Side-chain replacements in a minibinder against 8-oxo-dGTP diphosphatase

The most distinctive residue of this site was a tryptophan, set on a loop just beyond a helix that presented a leucine among charged neighbours. The target was the 8-oxo-dGTP diphosphatase of an unclassified Candidatus Rokubacteria organism, and the binder was a helical protein of 76 residues. Every structure and binding outcome here was computed, and none was measured.

Target sequence: MAMPLLLEVTAALIRDDTGRYLITRRRRGSHLEGLWEFPGGKRDTGESLEACLRRELSEELGATFAVGPSVATVNWEYPDRTITLHFFECRLEAGTIEPREGQAMAWVEPERLSEYDFPPADRALIERLQLTSWGGYRCPPIPPRSEPSRGGCADAPVVRGRTRETRDGPR

Starting binder: NPPTFDDYIKKLRRIIRFLQEYEVPLDVVQEMQALFENFAAAAEAQADPEQMRELERVRAEHARVVRRKLAELAAQ

Folding the sequences together gives this model.
Amino acid sequence: MAMPLLLEVTAALIRDDTGRYLITRRRRGSHLEGLWEFPGGKRDTGESLEACLRRELSEELGATFAVGPSVATVNWEYPDRTITLHFFECRLEAGTIEPREGQAMAWVEPERLSEYDFPPADRALIERLQLTSWGGYRCPPIPPRSEPSRGGCADAPVVRGRTRETRDGPR
Amino acid sequence: NPPTFDDYIKKLRRIIRFLQEYEVPLDVVQEMQALFENFAAAAEAQADPEQMRELERVRAEHARVVRRKLAELAAQ
Repeated sequence: MAMPLLLEVTAALIRDDTGRYLITRRRRGSHLEGLWEFPGGKRDTGESLEACLRRELSEELGATFAVGPSVATVNWEYPDRTITLHFFECRLEAGTIEPREGQAMAWVEPERLSEYDFPPADRALIERLQLTSWGGYRCPPIPPRSEPSRGGCADAPVVRGRTRETRDGPR
Repeated sequence: NPPTFDDYIKKLRRIIRFLQEYEVPLDVVQEMQALFENFAAAAEAQADPEQMRELERVRAEHARVVRRKLAELAAQ
């Protein structure tokens, strides 16, 4: 076959109320043994990316998540395939996060993500997350101009989710 | 502790290096521009005259890098 194999992978950016990211490390014997990653997995045939991510998070973490906007799309070329990695913001909707597959789990401030070994495909995104953080804090929201909306720390100087790509690709 | 002028400058220079080191789509360039301006404004708010000169040099470098990235994207 002359065409490269294309693989779709989803990954979740899950934050707690202090702005830390949830990362996991597969147990021994898995493909990326010893490396940390954002939770997620490979899309099954016929699945939407959102459905894939919800399913993977339920299987791995035992909880239900709302899948929010896409944050980044990264293409990564390996010798035998190209992986497209789709990152989404995700928010816990129901249940308690538990490591259902024996994986290690950690909640990590953006500034400390570089202390963990990630696949190379994640490096550009991790640098972006560190650049958009300010010591793990965001400014409290200033009351919205003429908007009747509710509170929250929503309008920090950092970007709202928009799809983007890098050459470092998926894992 | 609150960020110092030097903390802001380090962050601004990291933004410049990110734009130099990675090929990124237009929306990421625009995100980095907005982020740069926010941190630059914060640095300016506490800068003395010597620090202002340093900040203006960093702003000029950022502008050159952004123009180059935008030209590269337009050529694709």

In the starting model, the binder's Pro3, Tyr8, Lys11 and Phe39 gathered around the target's Trp134, while Lys11, Arg14, Ile15, Phe18 and Leu35 lay against target Leu131. Salt bridges joined binder Arg14 to target Glu127 and binder Glu31 to target Arg128. Each mutant was made from the best design so far, the incumbent, and compared with it. Throughout, residues numbered above 76 are the target's, and the rest are the binder's.

1. The M32D+L35W mutant may well bind far less tightly than the incumbent, and it was dropped. On helix 2, Met32 had only grazed the target, whereas Asp32 formed a salt bridge with Arg128. Trp35 lay against Leu131 and Thr132, as the leucine had. However, the binder shifted, Arg14 and Phe18 came off Leu131, and Lys11 lost its hydrogen bond to the Ser133 backbone. The indole may have been too bulky, or the carboxylate unwelcome beside a hydrophobic patch.

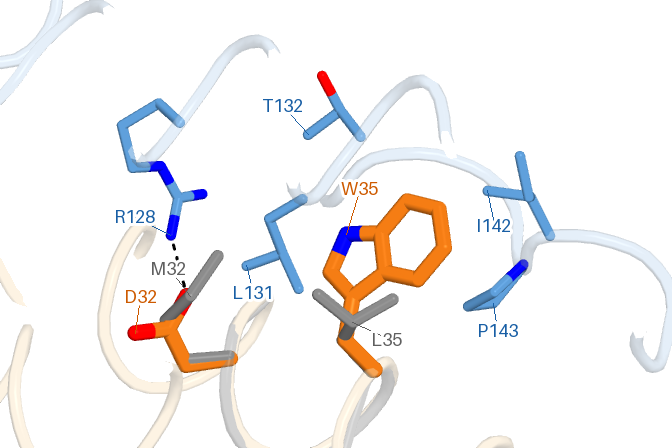
M32D+L35W near target Arg128, Leu131 and Thr132, with the old binder laid onto the new pose, old side chains in gray, new ones in orange and target residues in blue. Dashes in these pictures mark polar contacts in a single prediction; the text counts only contacts that most of the models share.

2. The D27S+A42E mutant was expected to bind more tightly, and it became the incumbent. Neither helix 2 position had made a steady contact before. Afterwards Ser27 just brushed the target's Arg145, and Glu42 still had no partner. The pose moved, and Lys11 gave up both its packing on Leu131 and its hydrogen bonds to the backbone of Gln130 and Ser133. These contacts did not explain the gain, and neither replacement could be credited separately.

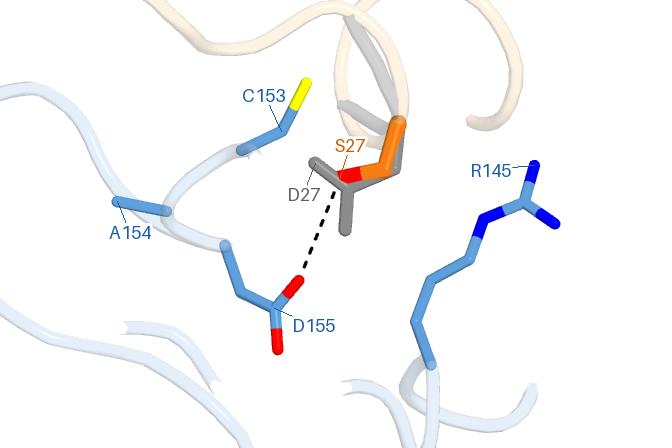
D27S near target Arg145 and Cys153 to Asp155, with the old binder laid onto the new pose.

3. Under P3Y+E31Y, predicted binding was far worse, and the incumbent stayed. Pro3, in the binder's opening loop, had rested on Trp134. Glu31, on helix 2, had paired with Arg128 while touching Thr132 and Ile142. The mutant could not be placed reliably, so its contacts were unknown. Losing the charge opposite Arg128 was a plausible cause, but either tyrosine could also have crowded the interface.

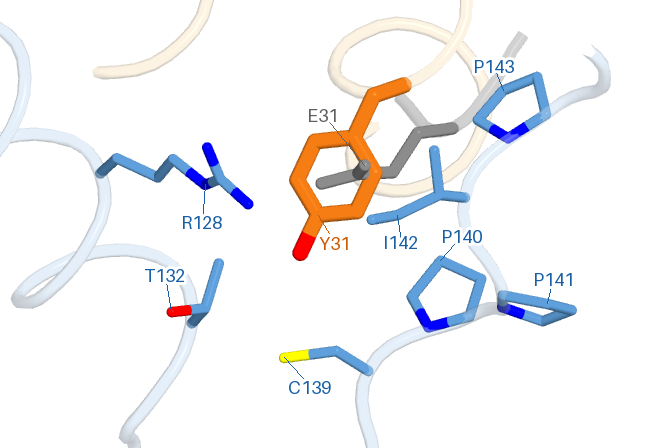
E31Y with target Arg128, Thr132 and Cys139 to Pro143.

4. Taken alone, P25E was predicted to weaken binding, and it was not kept. Pro25, in the loop before helix 2, had lightly touched Ala156 and Pro157. Glu25 packed against Pro157 and Val158 and made a main-chain hydrogen bond with the latter. Lys11 regained Leu131, but Arg14 left it, and Val28 traded Arg128 for Pro157. Without the rigid proline, the loop may have engaged this outlying segment at the expense of the target helix.

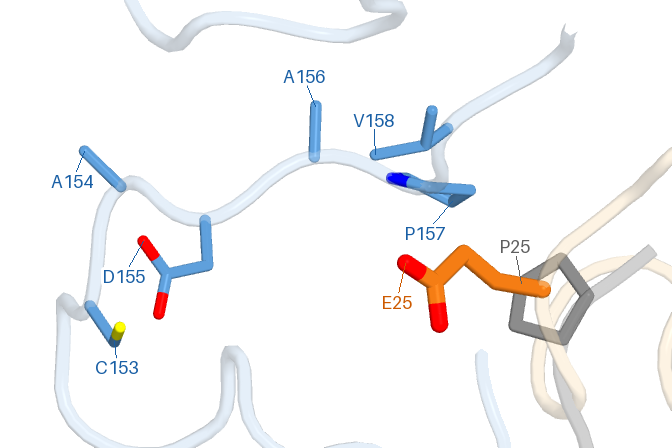
P25E beside the target segment from Cys153 to Val158.

5. The M32L mutant was expected to bind less tightly than the incumbent, so the methionine stayed. Met32 had skimmed Arg128, Leu131 and Thr132, while Leu32 skimmed only Leu131. As the binder moved, Lys11 recovered its hydrogen bonds to the target backbone, but Arg14 lost its Glu127 salt bridge and its Leu131 contact. A branched side chain perhaps fitted this space less well than flexible methionine.

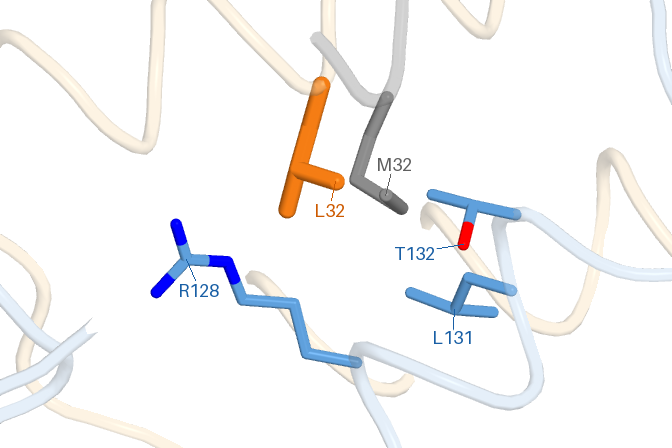
M32L with target Arg128, Leu131 and Thr132.

6. Under L35M, modelled binding was much worse, and the replacement was discarded. Met35 met Leu131 and Thr132 just as Leu35 had, yet the pose changed and the binder's Asp7 came away from Trp134. That was little to account for so large a drop. It suggested that leucine's shape mattered here, beyond its hydrophobicity.

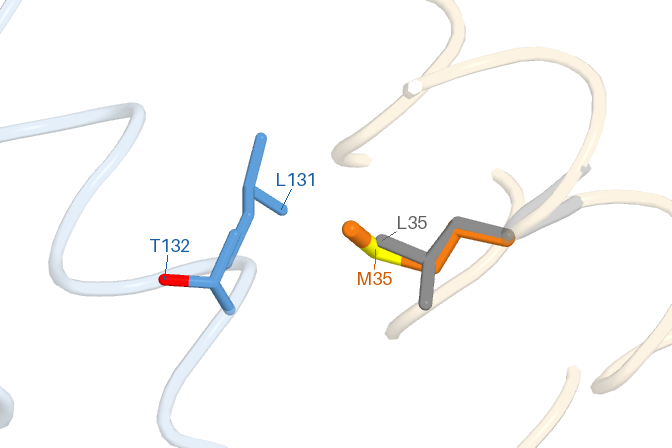
L35M with target Leu131 and Thr132, the old binder superimposed on the new pose.

7. On its own, K11Q was predicted to tighten binding, and it joined D27S+A42E in the incumbent. On helix 1, Gln11 lay against Trp134 as Lys11 had, and the only new contact was between binder Tyr22 and target Arg123. A neutral side chain may have suited the edge of this hydrophobic patch better than a charged one, although the contacts gave no clear reason.

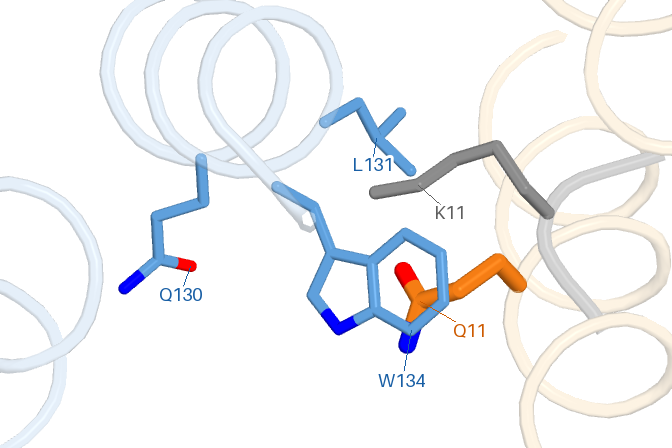
K11Q with target Gln130, Leu131 and Trp134.

8. The Q11H mutant was expected to bind about as well as the incumbent, and glutamine was retained. His11 kept the Trp134 contact, packed against Leu131 and hydrogen-bonded to its backbone, while Glu31 lost touch with Ile142. The added contacts brought no net benefit, consistent with either largely neutral, polar side chain being adequate here.

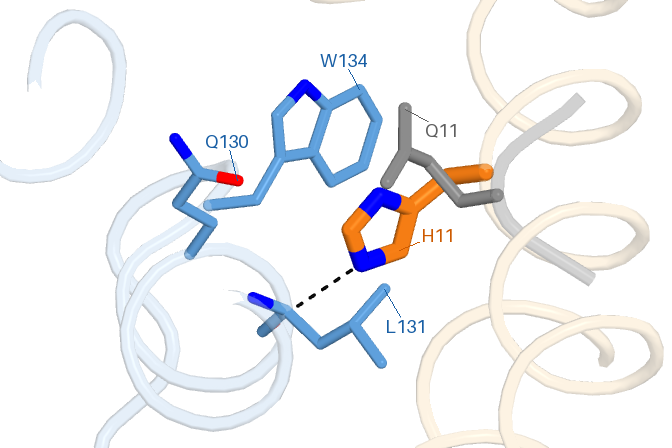
Q11H with target Gln130, Leu131 and Trp134.

9. Under Y8F+R14H, computed binding was essentially unaffected, and neither helix 1 replacement was kept. Phe8 took over the tyrosine's contact with Trp134, suggesting that the hydroxyl was dispensable. Arg14 had formed a salt bridge with Glu127 and a hydrogen bond with Gln130; His14 instead hydrogen-bonded to Glu127 and stayed on Leu131. Tyr22 gained packing and a hydrogen bond with Glu127, possibly in compensation. Against that, binder Glu21 drew near the same acidic residue, and Glu31 left Ile142.

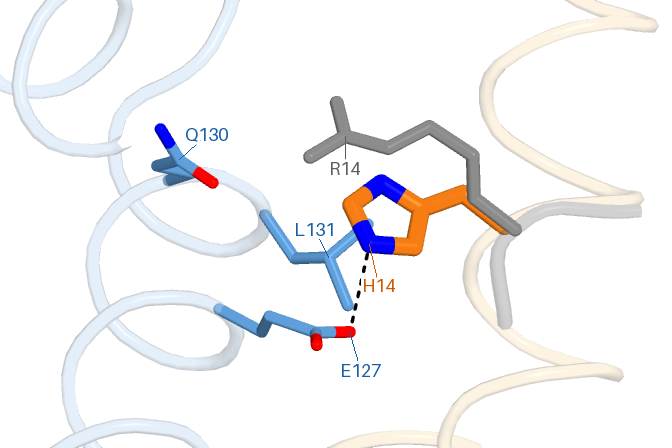
R14H with target Glu127, Gln130 and Leu131.

10. By prediction, the Q20E+F39V mutant may well bind as tightly as the incumbent, which stood. Position 20, on helix 1, had no steady partner in either form. On helix 2, Phe39 had covered Trp134 and Tyr137, whereas the smaller Val39 scarcely reached Trp134. In the shifted pose, Asp7 left Trp134 and Arg14 lost its links to Glu127 and Gln130, while Glu21 approached Glu127. New hydrogen bonds from Gln11 to the Leu131 backbone and from Tyr22 to Glu127 may have offset these costs.

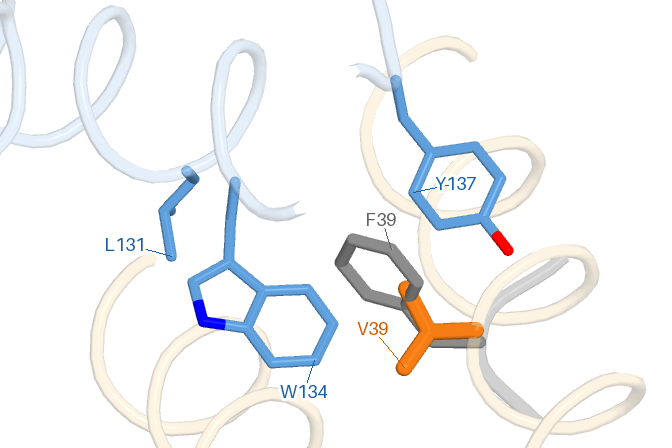
F39V with target Leu131, Trp134 and Tyr137.

11. The F18S+L35F mutant was expected to bind far less tightly and was set aside. From helix 1, Phe18 had spanned Ala124, Glu127, Arg128 and Leu131, while Leu35 had sat against Leu131, Thr132 and Tyr137. No trustworthy pose emerged for the mutant. Serine presumably removed a broad nonpolar surface, and phenylalanine may have overfilled the leucine's place, but their effects could not be separated.

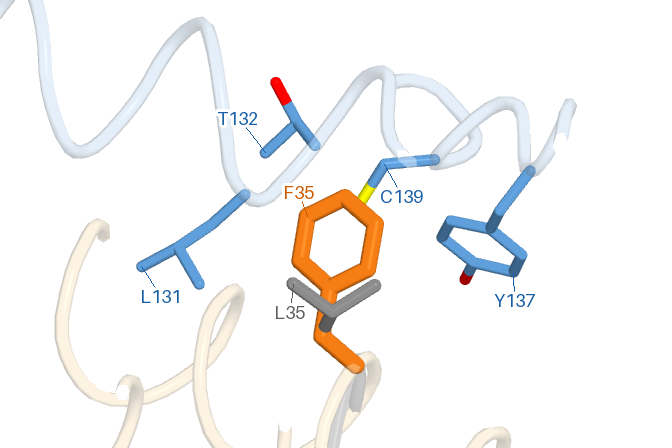
L35F with target Leu131, Thr132, Tyr137 and Cys139, the mutant laid onto the earlier design's pose.

12. Under V28E+L35Q, predicted binding was far worse, and the incumbent was unchanged. Val28, on helix 2, had leaned on Arg128, and Leu35 on the patch around Leu131. A glutamate might in principle have paired with that arginine, but the model gave no dependable placement. Making both nonpolar positions polar probably carried a desolvation cost, though neither replacement was tested singly.

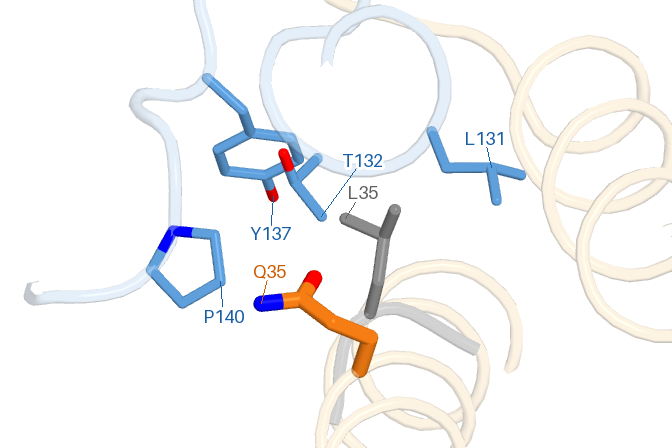
L35Q with target Leu131, Thr132, Tyr137 and Pro140.

13. Taken alone, P25L was predicted to weaken binding greatly, and the proline stayed. In this incumbent Pro25 nestled against Pro157 and Val158. Leu25 met Asp155 instead, and Glu31 lost Ile142. Since both a charged and a hydrophobic replacement had fared worse, proline's restraint on the loop seemed the likeliest reason for its advantage.

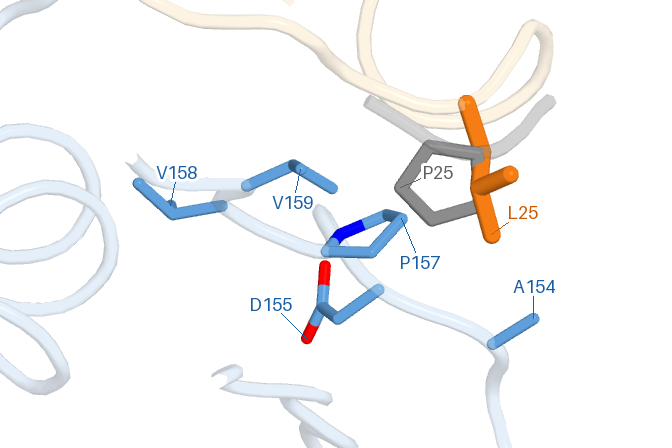
P25L with target Asp155, Pro157 and Val158.

14. The F39V mutant was expected to bind about as well as the incumbent and was not adopted. It repeated the changes of mutant 10: Val39 lost Tyr137 and only grazed Trp134, the pose shifted, Asp7 and Arg14 lost contacts, Glu21 neared Glu127, and Gln11 and Tyr22 gained hydrogen bonds. F39V was therefore sufficient for that rearrangement, and Q20E had apparently contributed little.

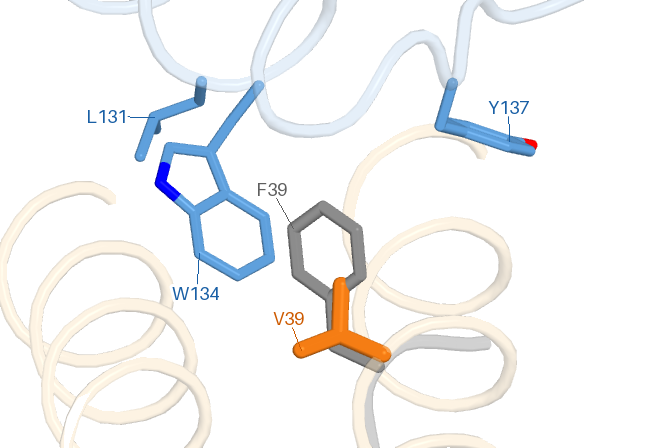
F39V as a single replacement, with target Leu131, Trp134 and Tyr137.

15. Under K69E, computed binding was about the same, and the lysine was kept. Lys69, on helix 3, had made no steady contact, whereas Glu69 formed a salt bridge with the target's Arg162. An ion pair so far from the main patch may have gained little over leaving both charges in water.

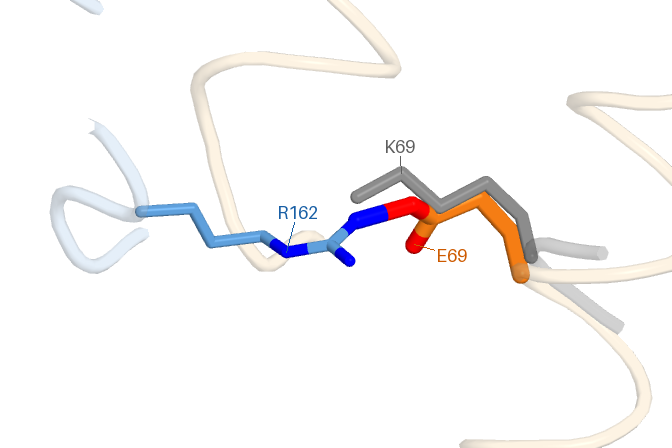
K69E with target Arg162.

The best design overall was mutant 7, carrying K11Q+D27S+A42E. It was predicted to bind far better than the starting binder, and its interface was modelled with confidence.

Final binder: NPPTFDDYIKQLRRIIRFLQEYEVPLSVVQEMQALFENFAAEAEAQADPEQMRELERVRAEHARVVRRKLAELAAQ

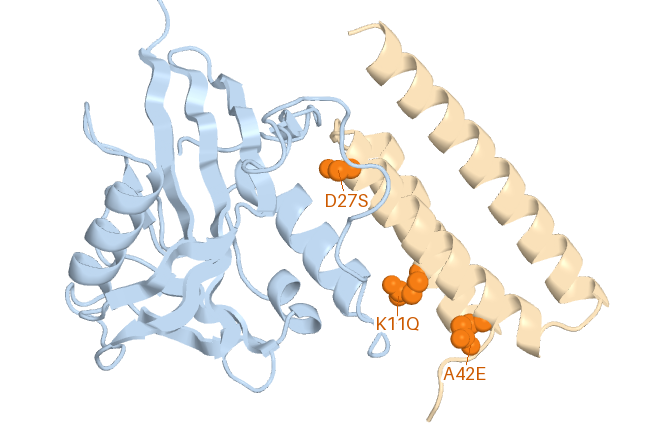
The whole final complex, with the target in pale blue, the binder in pale orange and the side chains of K11Q+D27S+A42E as orange spheres.

The predictions favored a binder that covered the target's Leu131 with nonpolar Ile15, Phe18 and Leu35, and surrounded Trp134 with Pro3, Asp7, an aromatic ring at position 8, and glutamine or histidine in preference to lysine at 11. Beside this core, they favored Glu31 and Val28 against Arg128, though each was replaced only as part of a pair, and a hydrogen-bond donor at 14, arginine or histidine, facing Glu127. They also preferred proline at 25, methionine at 32 and the Ser27 and Glu42 pair, while positions 20, 39 and 69 tolerated what was tried. The changes to avoid were losing Pro25 and disturbing Leu35, since every mutant altered at 35, even to methionine alone, was predicted to bind far less tightly. An added salt bridge or hydrogen bond was no assurance of better predicted binding, particularly when packing on Leu131 was lost with it.